Side-chain substitutions in a minibinder against a CopG/Arc/MetJ family regulator

The starting design is a three-helix minibinder of 94 residues, modelled with its first two helices lying across a group of β-strands in the target, a bacterial transcriptional regulator containing the CopG/Arc/MetJ DNA-binding domain. All structures and effects on binding described here are computed estimates, presumably reasonable but not measured.

Target sequence: MVKAGETEKITINLGFVDLGQIDLLVQEGFYSNRTDFIRTAIRNQLAIHAKTIEQTVARKTLVLGLQHYTRQDLEAVRATGQKLQIKVLGLAIVADDVSPELALATIDSLVVLGAFRASAEVKAALADRIH

Starting binder sequence: SREDEELIRFLRSLQAQFRRFRRQVLDYIERHGGDIIEDMLDFNTALYAALSAFLSRNERRLSEEAKRLIRELMEEIMEFIRELERRRAEARRQ

Computed backbone of the complex, before any changes:
């Protein structure tokens, strides 16, 4: 067991473009160095996803995936009279052809560990349903 | 132990889920272009780091099979990160 205050080294490879963008942020004063950026990004992602990470460690109902909802998909959901409870580790996408009204009619909640991509209007409409 | 067996089943399930996820992401990029690549690099980098930290924190408590599965999954994630970087480079040249 690692004692309090100890750190352990991890090794990851980052592409030249990503490193260049990190270096620009360091140059502009947003971060002290590359390590500061990387540790901050990891800490932010861990904080955002703390509940899902705990579930992963607890070996429960984690679903890793990409979920992509087009207008056609959500129209089919609306026709059933039911609403989606979206739970995903990875990526959830609401396509650009989905109106805010259709999204509200078909999506009851979102728990997304990773990225949620949608139009600004759909994100605004769903803001109170994102957990 | 029973806890170890549950963890091993979870790790095997997670590996299978990751392989499906990788295919889904690559298929999405092929059909819709690479607009999700940056998000997927961020997510997969965080996933790799979380598994690395879990392995390091728990190394003395984990069975050899659990450690092997975690390391195997980490290698698969790193390979996927490299693939995403390659596709990003191709997209920027086009």
């Amino acid at each position: 067991m690692v004692k309090a205050g100890e750190t352990e080294k991890i090794t990851i490879n980052l592409g030249f473009v990503d490193l260049g963008q990190i270096d620009l942020l360091v140059q502009e004063g947003f971060y002290s160095n590359r390590t500061d950026f990387i540790r901050t990004a990891i800490r932010n992602q861990l904080a955002i996803h703390a509940k899902t990470i705990e579930q992963t460690v607890a070996r429960k109902t984690l679903v890793l995936g990409l979920q992509h909802y087009t207008r056609q998909d959500l129209e089919a959901v609306r026709a059933t009279g039911q609403k989606l409870q979206i739970k995903v580790l990875g990526l959830a996408i609401v396509a650009d052809d989905v109106s805010p009204e259709l999204a509200l009619a078909t999506i009851d909640s979102l728990v997304v560990l990773g990225a949620f991509r949608a139009s600004a209007e759909v994100k605004a409409a769903l803001a109170d349903r994102i957990h | 132990s029973r806890e170890d067996e549950e963890l091993i089943r979870f790790l095997r399930s997670l590996q299978a889920q990751f392989r499906r996820f990788r295919r889904q992401v690559l298929d999405y990029i092929e059909r819709h272009g690479g607009d999700i690549i940056e998000d997927m690099l961020d997510f997969n980098t965080a996933l790799y780091a979380a598994l690395s930290a879990f392995l390091s924190r728990n190394e003395r408590r984990l069975s050899e099979e659990a450690k092997r599965l975690i390391r195997e999954l980490m290698e698969e994630i790193m390979e996927f990160i490299r693939e995403l970087e390659r596709r990003r480079a191709e997209a920027r040249r086009q």

From helix 1, binder F18, F21 and Y28 lie along a surface formed by target L64, G65, L66, H68, G90 and I93, while binder Q17, R20 and Q24 form hydrogen bonds to the target backbone at L64 or L66. From helix 2, binder I36 and M40 meet target L91, binder F43 covers target L64, L89, G90 and G114, and binder D39 pairs with target R117. Helix 3 reaches target I12, V17 and D18. Mutations always refer to the binder, and each candidate is built on and compared with the working design, meaning the best design so far.

The first candidate is Q17V+D35N+Y48R+F54D. Beforehand, binder Q17 bonds to the backbone of target L64, binder D35 pairs with target R117 and binder F54 rests on target V57, while binder Y48 has no stable partner. With these mutations, the binder is predicted to bind far less strongly. No reliable pose emerges, and the starting design is kept. Losing a hydrogen bond, a salt bridge or a hydrophobic contact could each matter, but the effects cannot be separated.

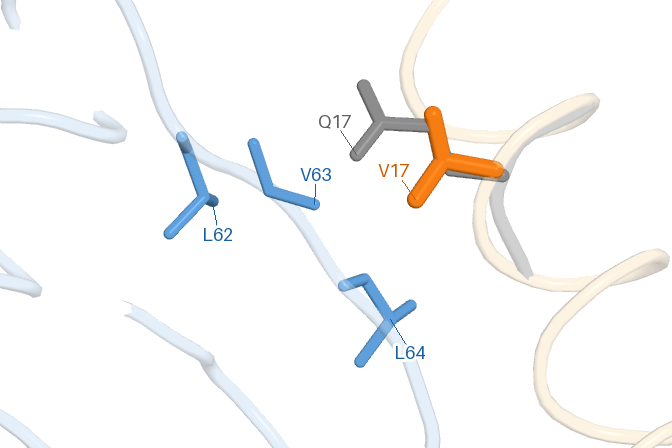
Q17V is overlaid on the earlier pose near target L62, V63 and L64, with the old side chain in gray, the new one in orange and target residues in blue. Each close-up shows one of several predicted models, with close polar atoms joined by dashes; some don't hold up in repeat predictions, and the text doesn't count them.

Q24V replaces a helix 1 glutamine that touches target L66 and bonds to its backbone. The computed result is that binding deteriorates, and the mutation is dropped. The binder's placement becomes uncertain. Valine has no side-chain amide to make that bond, and its β-branched shape is less suited to a helix; either may contribute.

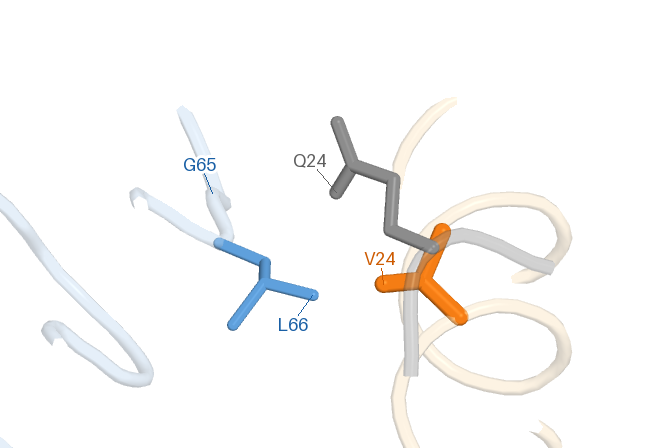
Q24V is shown beside target G65 and L66.

In L7Y+I36A+R60T+R88I, the original I36 lies against target L91 and the original R88 forms a salt bridge with target D18; the other two positions lack steady contacts. In silico, affinity declines relative to the working design, which is retained. The new contacts cannot be assigned with confidence. Alanine may leave target L91 poorly covered, although the other mutations could also be responsible.

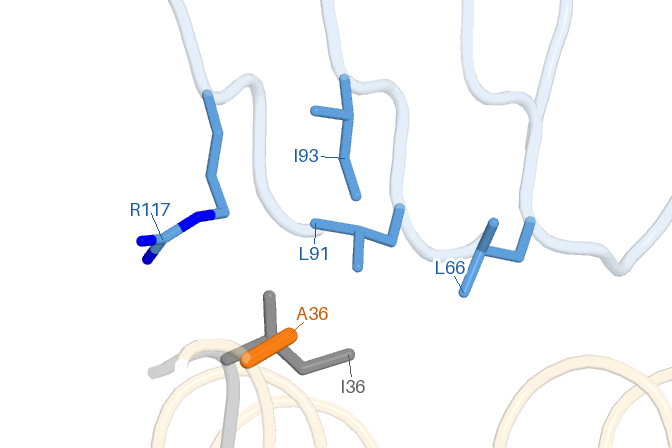
I36A is shown with target L66, L91, I93 and R117.

L7A+F21R+F43Y+R57Y alters two noncontacting positions and two phenylalanines, binder F21 and F43, which both touch target L64 and G90. This candidate is expected to bind much less avidly than the working design and is set aside. It has no dependable pose. A plausible cause is the cost of burying an arginine charge or a tyrosine hydroxyl against a largely nonpolar surface.

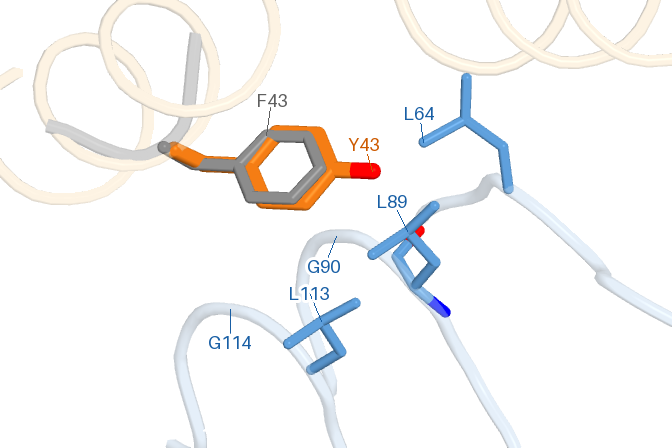
F43Y is overlaid on the earlier pose among target L64, L89, G90, L113 and G114.

F10H+H32Y changes helix 1 where binder F10 touches target R59 and binder H32 touches target H68. So mutated, the binder is predicted to bind more strongly, and it becomes the working design. The pose shifts: binder H10 has no steady partner, binder Y32 keeps the contact with target H68, and binder Q17 gains one with target V63. The larger tyrosine ring may cover the histidine better, but neither mutation is tested alone.

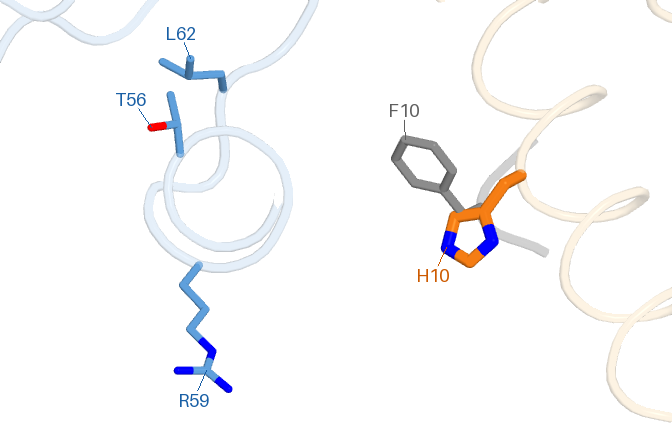
F10H is shown near target T56, R59 and L62.

F21I+F43L puts aliphatic side chains in place of the rings that cover target L64 and G65 (binder F21) and target L64, L89, G90 and G114 (binder F43). The outcome is a large loss of modelled binding, so the pair is discarded. No convincing arrangement is found. Hydrophobicity alone appears insufficient at one or both sites, perhaps because flat rings fit better over the backbone that glycines leave exposed.

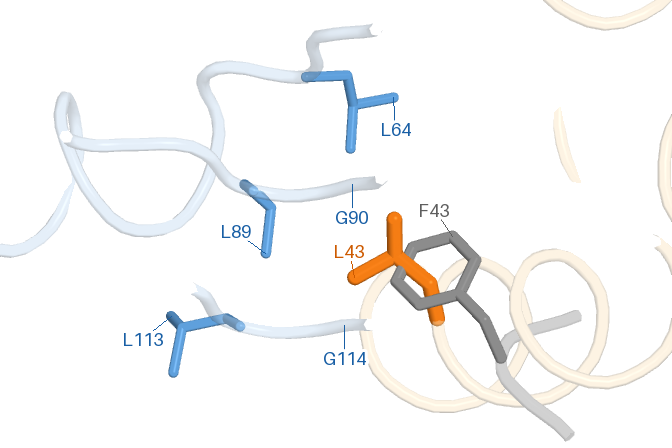
F43L is shown among target L64, L89, G90, L113 and G114.

D35A removes the loop carboxylate that pairs with target R117. Computed affinity improves over the working design, and the mutation is carried forward. The binder repositions, with its A35 only grazing the arginine. Since binder D39 also pairs with target R117, the lost salt bridge may have been dispensable, but the contacts do not explain the gain.

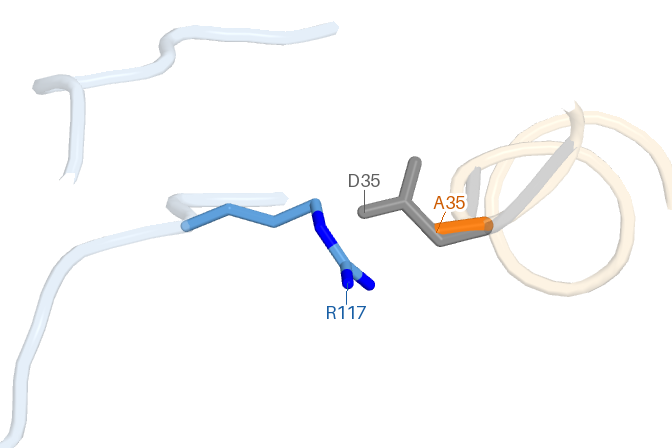
D35A is shown near target R117, with the earlier binder overlaid on the candidate's pose.

R20K+D39E preserves both charges. At this stage binder R20 only brushes target V63 and L64, whereas binder D39 touches target A115 and pairs with target R117. The candidate is expected to bind less avidly than the working design and is not kept. In a shifted pose, binder K20 has no stable contact, while binder E39 retains both partners and lies against the arginine. The salt bridge survives, so the cost may come from the longer acid's geometry or from the change at position 20.

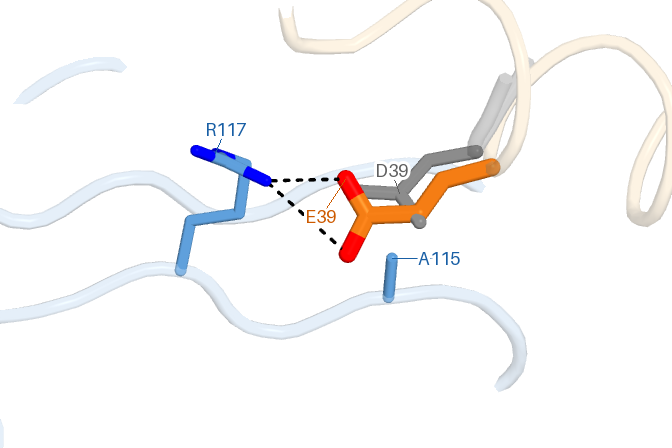
D39E is shown beside target A115 and R117.

A35D+F43W restores aspartate where alanine grazes target R117 and enlarges the ring over target L64, L89, G90 and G114. Given these mutations, the binder is predicted to bind far less strongly, and the working design stands. The pose is unresolved. Reversing D35A presumably costs something, and tryptophan may also be too bulky for this site.

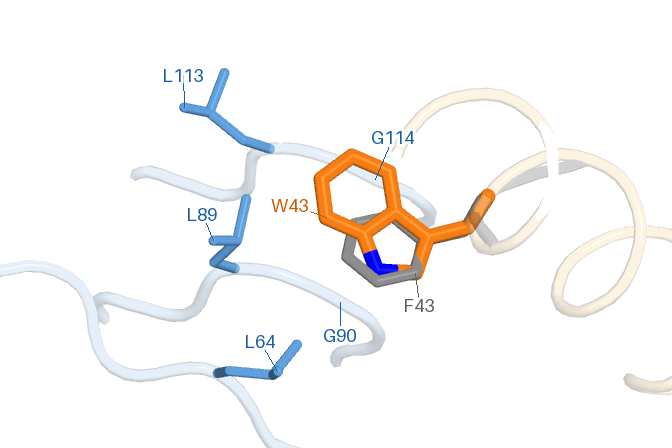
F43W is overlaid on the earlier pose among target L64, L89, G90, L113 and G114.

Q24I+D39S replaces the amide bonded to the backbone of target L66 and the acid paired with target R117. Predicted binding deteriorates sharply, and neither mutation is adopted. There is no trustworthy pose to inspect, but isoleucine, like valine before it, cannot supply the hydrogen bond, and serine cannot form a salt bridge.

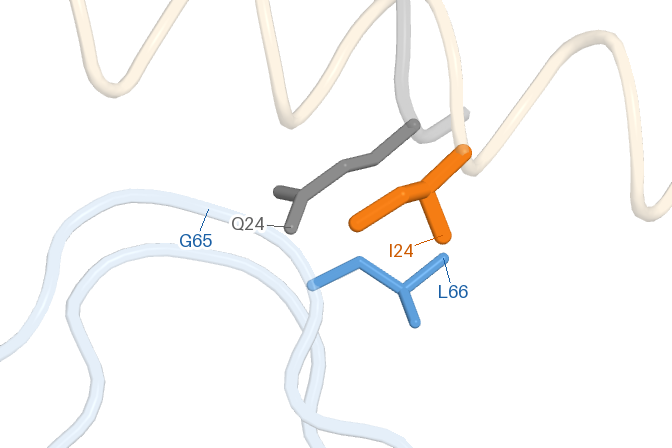
Q24I is shown beside target G65 and L66.

L7Q+L47F+A53G+F54L concerns lightly engaged positions: binder L47 just reaches target L64, and the others, now including binder F54, have no steady contact. In silico, affinity improves, and all four mutations enter the working design. The pose moves so that binder F47 lies against target I53 and L64. Binder G53 grazes target E54, which binder L54 meets through packing and a backbone hydrogen bond. Binder H10, F21 and V25 also gain contacts with target K60, G90 and L66, respectively. The benefit probably reflects helix 2 engaging the target helix beside the strands.

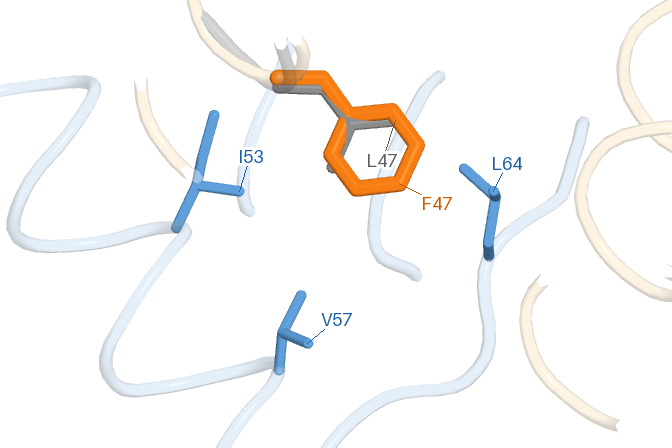
L47F is shown with target I53, V57 and L64, with the earlier binder overlaid on the candidate's pose.

F21V+D39P changes the ring covering target L64, G65 and G90 and the aspartate contacting target A115 and R117. The resulting binder is expected to bind far less avidly and is rejected. It cannot be placed reliably. Valine probably covers too little surface, while proline removes the charge and may distort helix 2.

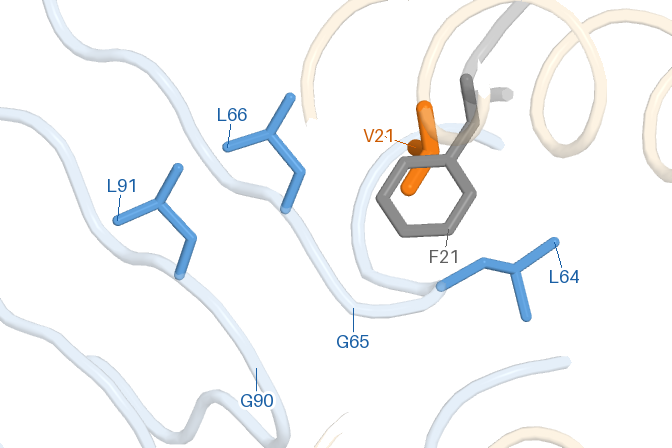
F21V is shown among target L64, G65, L66, G90 and L91.

E59P+I77V affects a loop residue and a helix 3 residue, neither in steady contact with the target. With this pair, the binder is predicted to bind more strongly, and both mutations are retained. Neither new residue gains a stable partner, so the contacts offer no explanation. Stiffening of the loop by proline is one untested possibility.

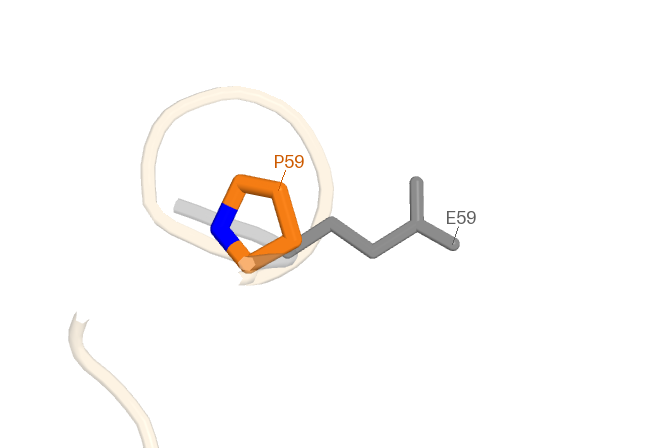
E59P is shown with no target residue close enough to draw.

Q17F replaces a glutamine that touches target V63 and bonds to the backbone of target L64. Here computed binding deteriorates greatly, and the glutamine stays. No pose is well supported. Phenylalanine cannot make the side-chain hydrogen bond and may crowd the strand. The earlier candidate containing Q17V also lacks this amide, consistent with a need for a polar partner here.

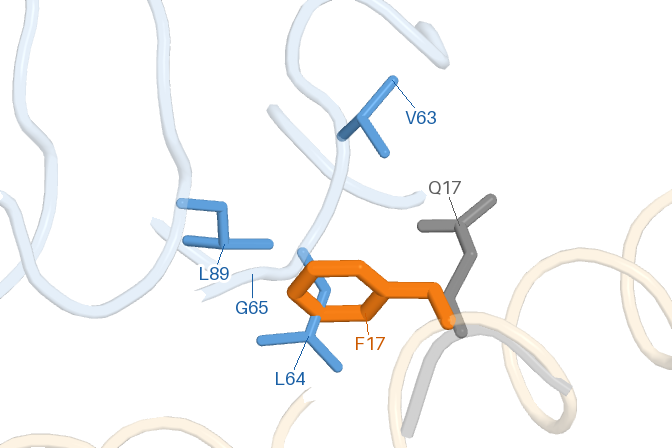
Q17F is overlaid on the earlier pose near target V63, L64, G65 and L89.

Y28H+A35G alters the tyrosine resting on target L66, H68 and I93 and the alanine at the edge of target R117. Modelled affinity declines relative to the working design, which remains in place. Binder H28 keeps the same partners, and binder G35 gains a backbone hydrogen bond to target R117, so no lost contact accounts for the decline. A smaller, more polar ring or a more flexible loop may be the cause.

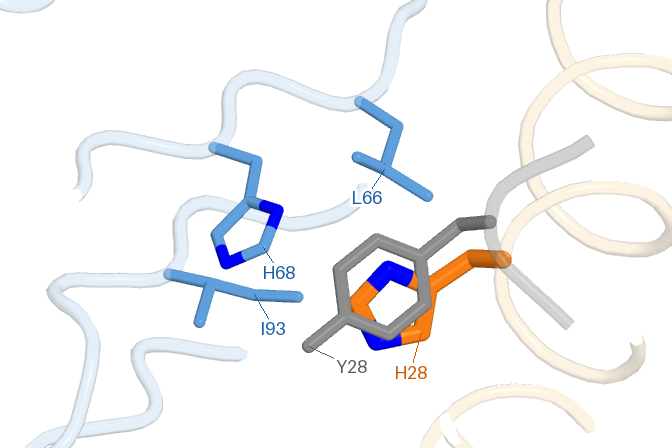
Y28H is shown with target L66, H68 and I93.

L54F returns phenylalanine to the position where leucine lies against target E54. This binder is expected to bind less avidly than the working design, and leucine is kept. Binder F54 finds no stable partner, and binder H10 loses a hydrogen bond that it makes to the backbone of target V57 in the working design. The smaller leucine probably lets the binder seat better against the target helix.

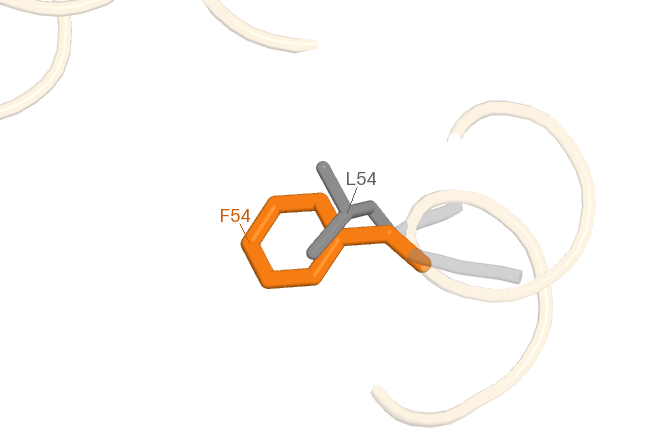
L54F is shown with the earlier binder overlaid on the candidate's pose and no target residue within drawing range.

The best design overall carries L7Q+F10H+H32Y+D35A+L47F+A53G+F54L+E59P+I77V. Its interface is confidently modelled, and its predicted binding is far better than that of the starting design.

Final binder sequence: SREDEEQIRHLRSLQAQFRRFRRQVLDYIERYGGAIIEDMLDFNTAFYAALSGLLSRNPRRLSEEAKRLIRELMEEVMEFIRELERRRAEARRQ

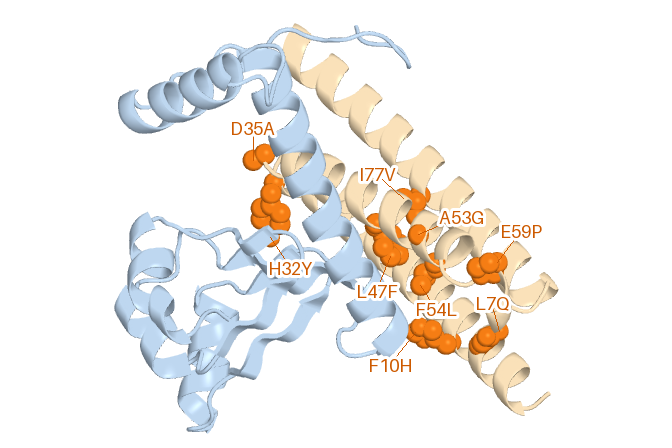
The final complex is shown with the target in pale blue, the binder in pale orange and side chains that differ from the start as orange spheres.

Against this target, the predictions favor a hydrophobic center with phenylalanine at binder positions 21 and 43, over target L64 and the neighboring glycines. Binder F18 and F47 add to the cover of target L64, binder I36 and M40 meet target L91, and binder Y28 and Y32 lie against target H68. Alongside these, the predictions favor glutamine at binder positions 17 and 24, bonding to the backbone of target L64 and L66; each preference is supported by a single mutation. Near target R117, the favored arrangement is aspartate at binder position 39 with alanine at 35. Against the target helix, leucine is preferred to phenylalanine at binder position 54, and in the final model binder A50 touches target I53 and E54 while binder R57 pairs with that glutamate.

The predictions argue against hydrophobic replacements for either glutamine. They also disfavor charged or aliphatic residues at binder position 21, tyrosine, leucine or tryptophan at 43, glutamate, serine or proline at 39, and smaller side chains at 28 and 36, although these cautions rest on candidates with several mutations at once.